A binder for this site on the nucleotidyltransferase domain-containing protein from a Rhodospirillaceae bacterium faces mixed chemistry. Hydrophobic side chains lie among acidic and basic ones, beside loops that offer backbone hydrogen bonds. Covering the greasy parts must not leave nearby charges buried without partners.

Target sequence: MSIGELTRLDTVVQVLRAHEAALQRDGVRHVDVFGSLARGSADVRSDVDLCVELDPAARAKGFAQVGQIEDLRAQLRAIVGAPVDLVVAPVSKPDLRRHIDEDAVRAF

Starting 68-residue minibinder: PLYFAARNPEEAFEAFLRFLVEEAQFRDLASLRRLAARLGGRRLARVRRAARRYSRNPERFDGYARFQ

A model of the two together, with the target as the first chain:
């Protein structure tokens, strides 16, 4: 299939890069793809695992931060066209950090 | 095990507040409950969504560990 020349990973990375300016306007400094998609083992049902770094100056405080992250998750879902499992850096949980460190592909 | 979704929205909300105290290093639960009691409208709806996500998969919830 000609669509198989661009992997799902390549497509997700390209669409995230295409939205870099908009995401940076919302305080997103970096986005990494990790998990099964980054490893090449994802299927069509797999959530897209994303790890984002927020600009500290753009980060809301208290409960407003919760809303900010929920809105960002919804925005990323709309961009990538699939359910998103969002992790915000820095990652404190050891197993999750190891998975990201081993697998992550920097979109921007 | 009962690590998956909470049985009702209030249970999920309380679990998320405890997460914020413990994992995001907020000062104490009593202070956080008092702040949460003032939530309404869009803010409350977004926190309820986060709480439901947390209750379904707490292992993937991070980034609040750096709460001020």
């Amino acid at each position: 299939m000609s669509i198989g020349e661009l992997t799902r990973l390549d497509t997700v990375v390209q669409v995230l890069r295409a939205h870099e300016a908009a995401l940076q306007r919302d305080g997103v400094r970096h986005v990494d793809v990790f998990g099964s998609l980054a490893r090449g083992s994802a299927d069509v049902r797999s959530d897209v695992d994303l790890c984002v770094e927020l600009d500290p100056a753009a980060r809301a405080k208290g409960f407003a931060q919760v809303g900010q992250i929920e809105d960002l998750r919804a925005q990323l879902r709309a961009i990538v066209g699939a359910p998103v499992d969002l992790v915000v850096a820095p990652v404190s949980k050891p197993d999750l950090r190891r998975h990201i460190d081993e697998d992550a592909v920097r979109a921007f | 095990p009962l690590y998956f979704a909470a049985r009702n929205p209030e249970e999920a909300f309380e679990a998320f507040l405890r997460f914020l105290v413990e994992e995001a290093q907020f000062r104490d639960l009593a202070s956080l409950r008092r702040l949460a009691a003032r939530l309404g409208g869009r803010r409350l709806a977004r926190v309820r969504r986060a709480a439901r996500r947390y209750s379904r998969n707490p292992e993937r919830f991070d980034g609040y560990a750096r709460f001020q």

Every structure and every effect on binding here is computed, not measured. Mutations are always in the binder, and each mutant is compared with the parent, the best design so far.

## Mutant 1: L17V+R53Y+R60E

Binder L17 rests against target F63. R53 forms a salt bridge with target E70 beside R73, and R60 pairs with target D49 and D85. Predicted affinity is much lower, and no reliable pose emerges. A glutamate facing two aspartates probably turns attraction into repulsion, though the other mutations may contribute.

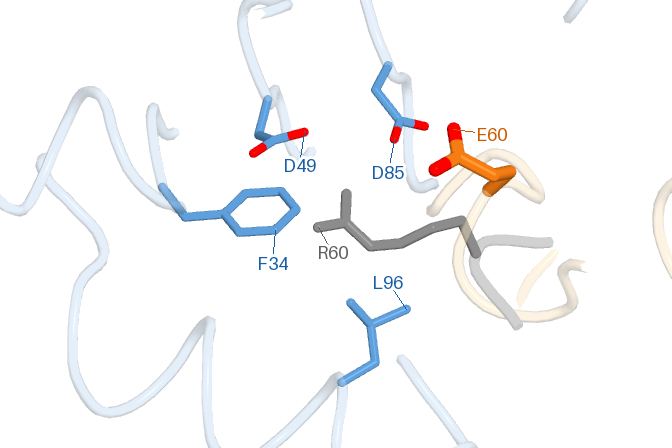
R60E laid onto the parent's pose near target D49 and D85, with the old side chain gray, the new one orange and target residues blue. The close-ups each come from a single predicted structure, whose polar contacts are dashed; the description keeps to bonds found in a majority of the models.

## Mutant 2: R46K+F61V+A65R

R46, in the binder's fourth helix, lies against target G67 and pairs with D71. In the binder's final loop, F61 hydrogen-bonds through its backbone to target K93, while A65 has no lasting contact.

The combination is predicted to be beneficial and becomes the parent. K46 keeps the salt bridge and V61 the backbone bond. R65 lies against target R59, despite their like charges, and makes a backbone bond to target Q65. Binder P58 adds another to target K93. Better loop anchoring may explain the gain.

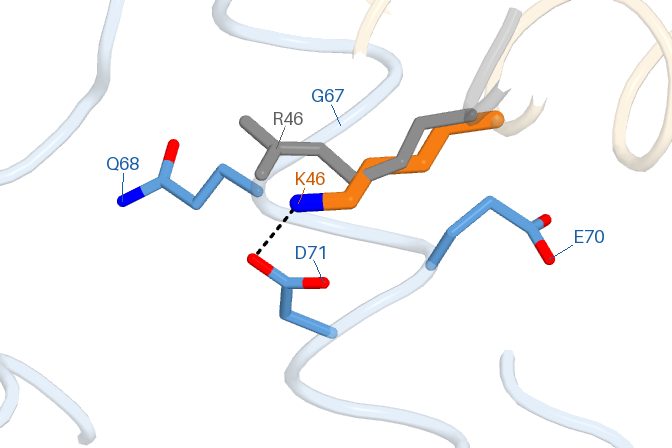
R46K beside target G67, E70 and D71.

## Mutant 3: F4R+L32A

F4, in the binder's first helix, has no persistent target contact, and L32, in the third, presses against target F63.

This mutant outperforms the parent in silico by a wide margin and replaces it. R4 stays off the interface and A32 only grazes target F63. Elsewhere, binder L20 reaches target V66, Q25 bonds to the backbone of target G62, and R49 pairs with target E70, while Y64 and R65 shed some contacts. The smaller alanine may let neighbors settle around the target, although R4 could also matter.

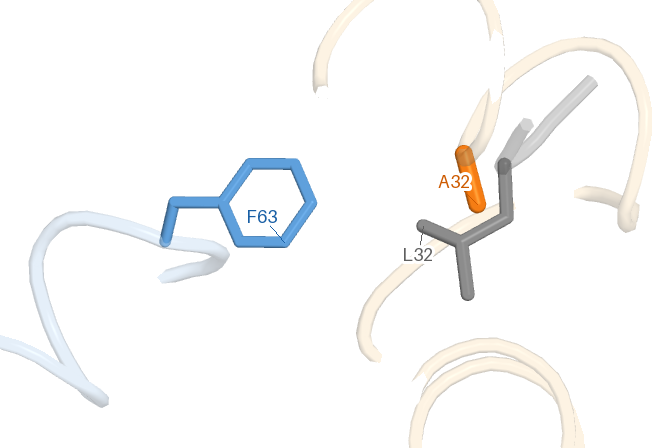
L32A next to target F63.

## Mutant 4: R53D+R60L+Y64L

Binder R53 pairs with target E70, R60 pairs with target D49 and D85 beside F34, and Y64 covers target V66 and I69. The mutations are predicted to weaken binding severely, leaving the pose uncertain. Two acidic sites lose their partners and an aromatic ring disappears, any of which could be costly.

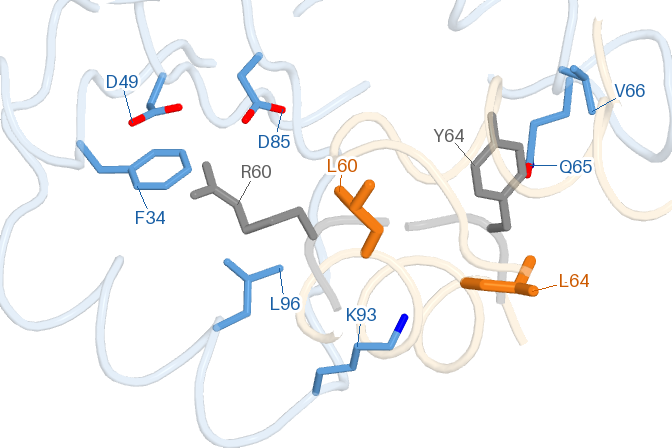
R60L and Y64L laid onto the parent's pose near target D49, V66 and D85.

## Mutant 5: L20V+R53Q

L20, in the binder's second helix, spans target F63 and V66, while R53 sits by target E70 and R73. Predicted affinity drops sharply, with no dependable placement. Glutamine avoids repulsion from target R73 but cannot form a salt bridge, and valine may be too short for the hydrophobic patch.

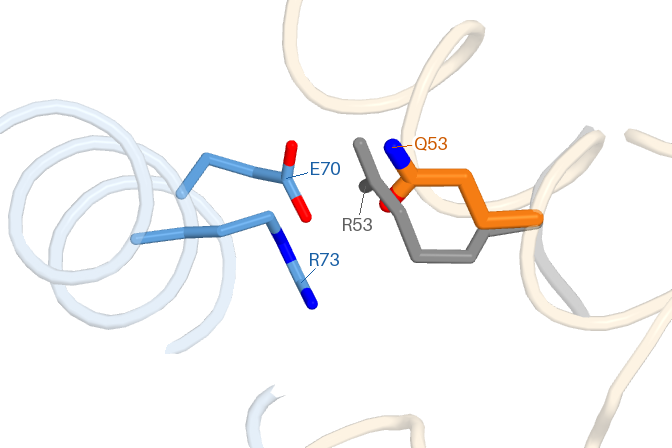
R53Q laid onto the parent's pose by target E70 and R73.

## Mutant 6: R53K+V61L

Binder R53 pairs with target E70, and V61 makes a backbone bond to target K93. The pair is predicted to be strongly deleterious, and the complex is poorly defined. Lysine keeps the charge, so arginine's flat, multiply hydrogen-bonding guanidinium group may be what counts. V61L could also disturb the loop.

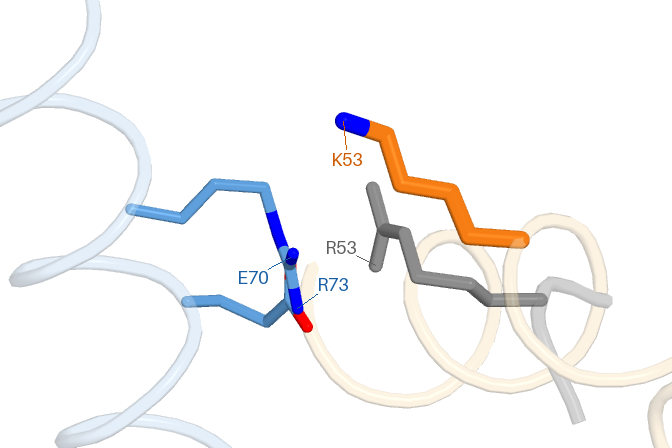
R53K near target E70 and R73.

## Mutant 7: A32L+R42P+K46R

Binder A32 skims target F63, R42 has no regular contact, and K46 lies along target G67 and E70 while pairing with D71.

In silico, the mutant underperforms badly. L32 regains target F63 and R46 keeps the salt bridge, but binder L20 loses target V66 and Q25 loses its bond to target G62. Both contacts arrived with mutant 3, which suggests that leucine at 32 crowds the site. Proline may also distort the fourth helix.

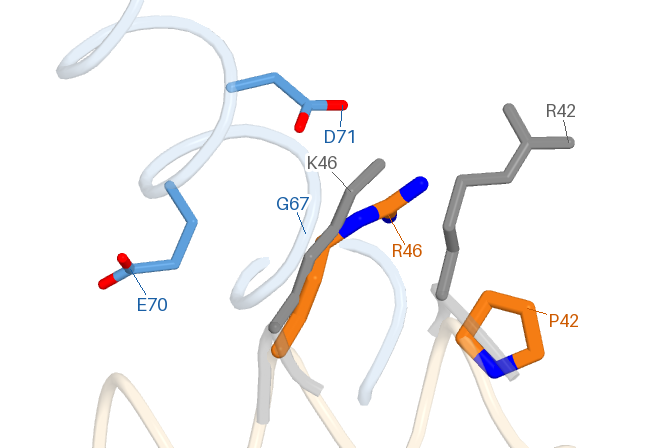
K46R and R42P, with target G67, E70 and D71.

## Mutant 8: L20F+A32E+K46F

Binder L20 contacts target F63 and V66, A32 borders F63, and K46 pairs with target D71. Binding is predicted to be far weaker, without a trustworthy pose. Plausible causes are excess bulk at 20, a charge beside a hydrophobic ring at 32, and the loss of positive charge at 46.

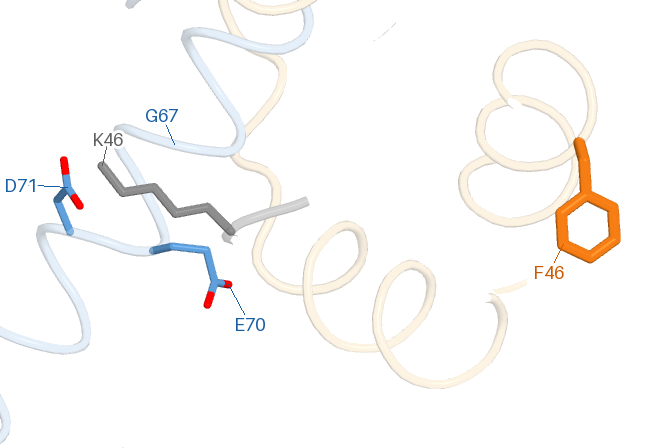
K46F laid onto the parent's pose by target G67, E70 and D71.

## Mutant 9: Q25F+R42G+K46R

Binder loop residue Q25 touches target G62 and bonds to its backbone. R42 is off the interface, and K46 pairs with target D71.

Predicted affinity is lower. F25 lies against target G62 and Q65, and R46 retains the salt bridge. Binder R65 gains contacts, but L20 leaves target F63 and V66, and R49 leaves target E70. The new ring apparently does not repay the lost hydrogen bond and packing, and glycine may loosen the helix.

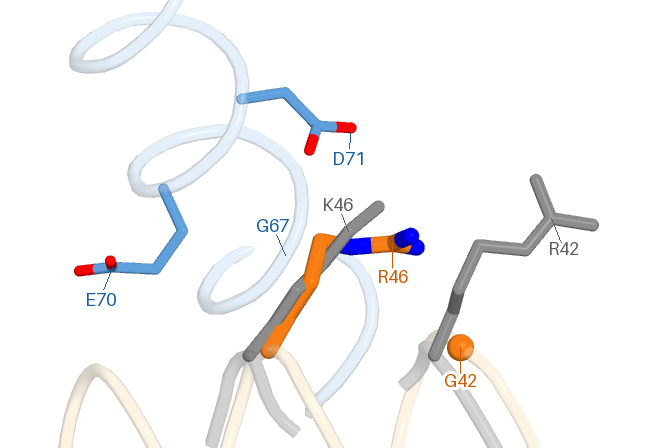
K46R and R42G, with target G67, E70 and D71.

## Mutant 10: G63K+Y64H

Binder G63 makes a backbone bond to target R59, and Y64 covers target V66 and I69. The predicted effect is strongly deleterious, with no convincing pose. Glycine may permit a close approach or backbone shape that lysine cannot, and histidine is a smaller, more polar cover for hydrophobic residues.

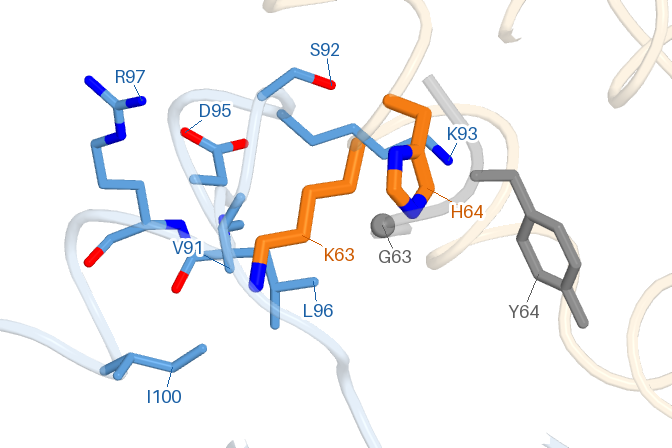
G63K and Y64H laid onto the parent's pose, with target V91, S92, K93 and L96.

## Mutant 11: A50P+R53K+G63R

In the binder's fourth helix, A50 touches target E70 and R53 pairs with it, while loop residue G63 bonds to target R59. This mutant falls far short of the parent in silico and finds no reliable placement. Proline tends to break helices, and positions 53 and 63 repeat earlier suspects, so the cause cannot be singled out.

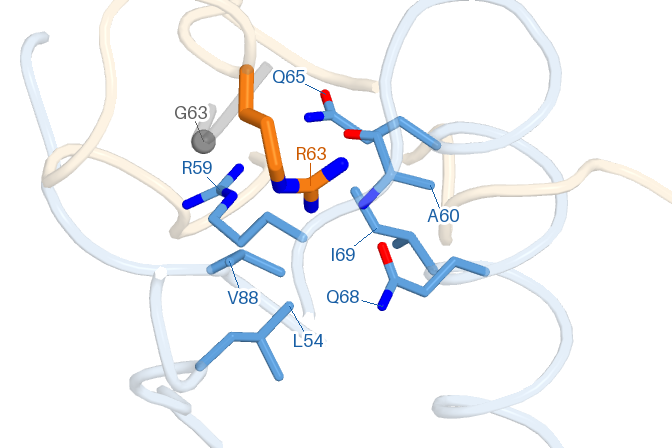
G63R laid onto the parent's pose near target R59, Q65 and I69.

## Mutant 12: A24G+E59A+F67L

All three positions lie in binder loops. A24 has no sustained contact, E59 brushes target K93 and L96, and F67 rests on target P90.

These mutations are predicted to strengthen binding and are carried forward. G24 remains off the interface, A59 stays marginal, and L67 contacts target R59 as well as P90. Binder R49 loses its salt bridge to target E70. Leucine may fit this spot better, but the contacts only partly explain the gain.

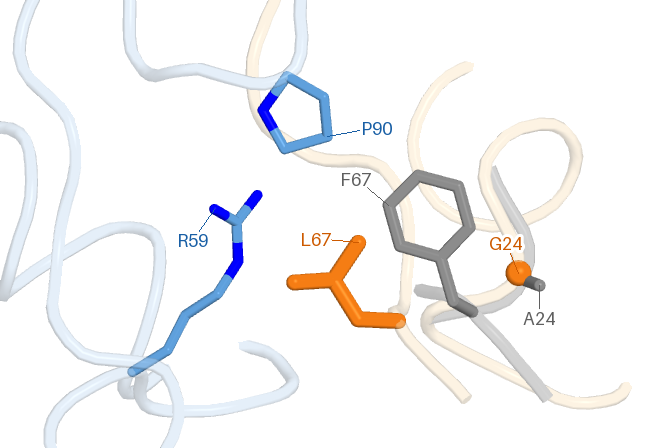
F67L and A24G, with target R59 and P90.

## Mutant 13: L20Y+Q25T+A59Q

Binder L20 covers target F63 and V66, Q25 now hydrogen-bonds to target G62 and Q65, and A59 lies at the edge of target K93 and L96. Predicted affinity falls steeply, and the pose is unresolved. Tyrosine may overfill the space at 20, while threonine probably lacks glutamine's reach.

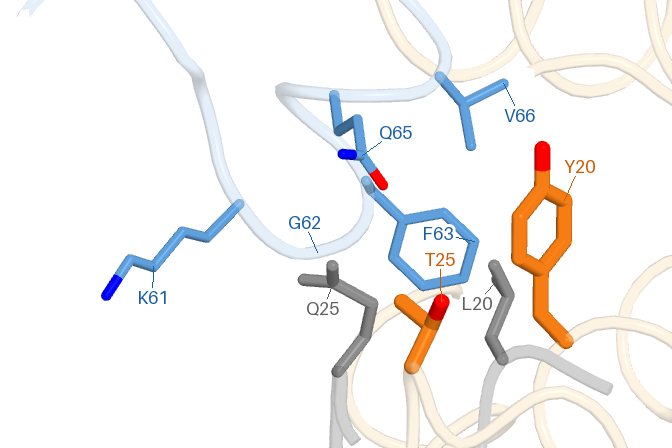
Q25T and L20Y laid onto the parent's pose by target G62, F63, Q65 and V66.

## Mutant 14: A32L+A59E

Binder A32 lightly touches target F63, and A59 does the same to target K93 and L96.

Restoring the starting residues is predicted to weaken binding greatly. E59 remains marginal, while L32 and R43 contact target F63. Binder L20, however, loses target F63 and V66, and Q25 no longer lies against target G62. The echo of mutant 7 points to L32, particularly as the much improved mutant 3 carries E59. One added contact may displace more useful ones.

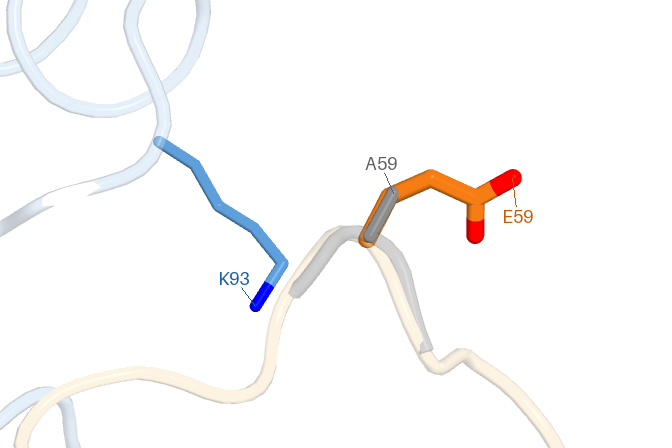
A59E near target K93.

## Mutant 15: F26Y+Y64F

Binder loop residue F26 lies against target G62 and F63, and Y64 against target V66 and I69. One ring gains a hydroxyl and the other loses one.

The mutant underperforms markedly in silico. Y26 adds a bond to the backbone of target F63, and F64 adds contact with target Q65. Meanwhile binder L20 loses target V66, and K46 slips off target E70. A shift in packing may be responsible, but the contacts do not readily explain so large a drop.

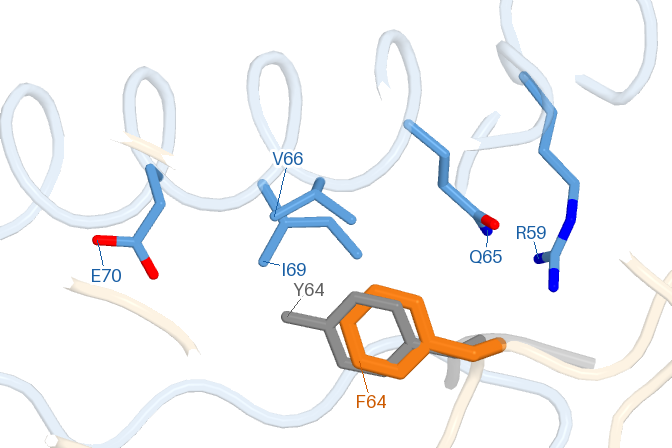
Y64F among target Q65, V66 and I69.

## Mutant 16: L17R+A50R+R66E

Binder L17 touches target F63, A50 touches target E70, and R66 sits near the like-charged target K61. Predicted affinity is far lower, with no credible pose. Any electrostatic benefit at 50 or 66 is probably outweighed by placing a charge in the hydrophobic cluster at 17, or by crowding at 50.

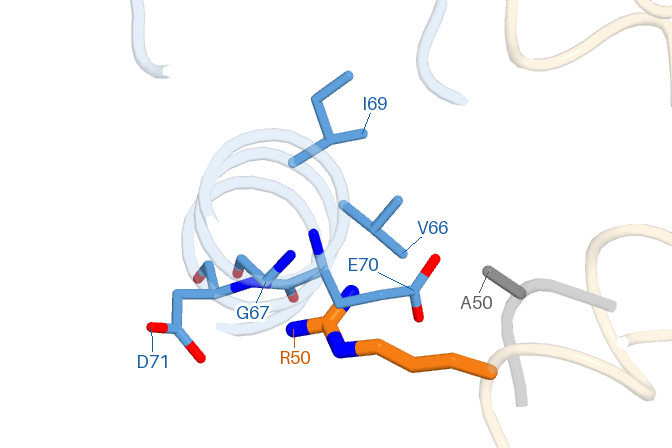
A50R laid onto the parent's pose near target V66, G67 and E70.

## What the predictions favor

The best design is mutant 12, with much higher predicted affinity than the start and a confidently modelled interface. It carries F4R+A24G+L32A+R46K+E59A+F61V+A65R+F67L.

Final sequence: PLYRAARNPEEAFEAFLRFLVEEGQFRDLASARRLAARLGGRRLAKVRRAARRYSRNPARVDGYRRLQ

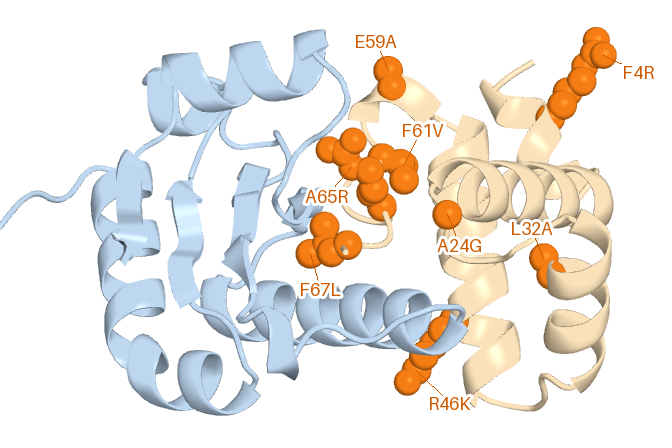
The final complex, with the target pale blue, the binder pale orange and side chains that differ from the start as orange spheres.

Because the mutations come in groups, these preferences are inferences. The predictions favor a fitted hydrophobic cover for target F63 and V66, supplied by binder F16, L17, L20, F26, L35, A36, L39 and V47, with Y64 extending it to target I69. Leucine appears to suit position 20, and a small alanine position 32.

The target's acids call for positive partners: binder K46 for D71, R53 for E70, and R60 for D49 and D85. Every mutant replacing R53, even with lysine, loses its pose. A small A50 fits against target E70.

The target's loops call for hydrogen bonds. Binder Q25 reaches target G62, and the backbones of binder P58, V61, G63 and R65 engage target K93 and R59. Binder D62 bonds to target S92 and K93, and L67 rests on target P90.

The predictions disfavor charges in the hydrophobic cluster, loss of the salt bridges, prolines in the fourth helix, and added bulk at binder positions 20, 32 and 63.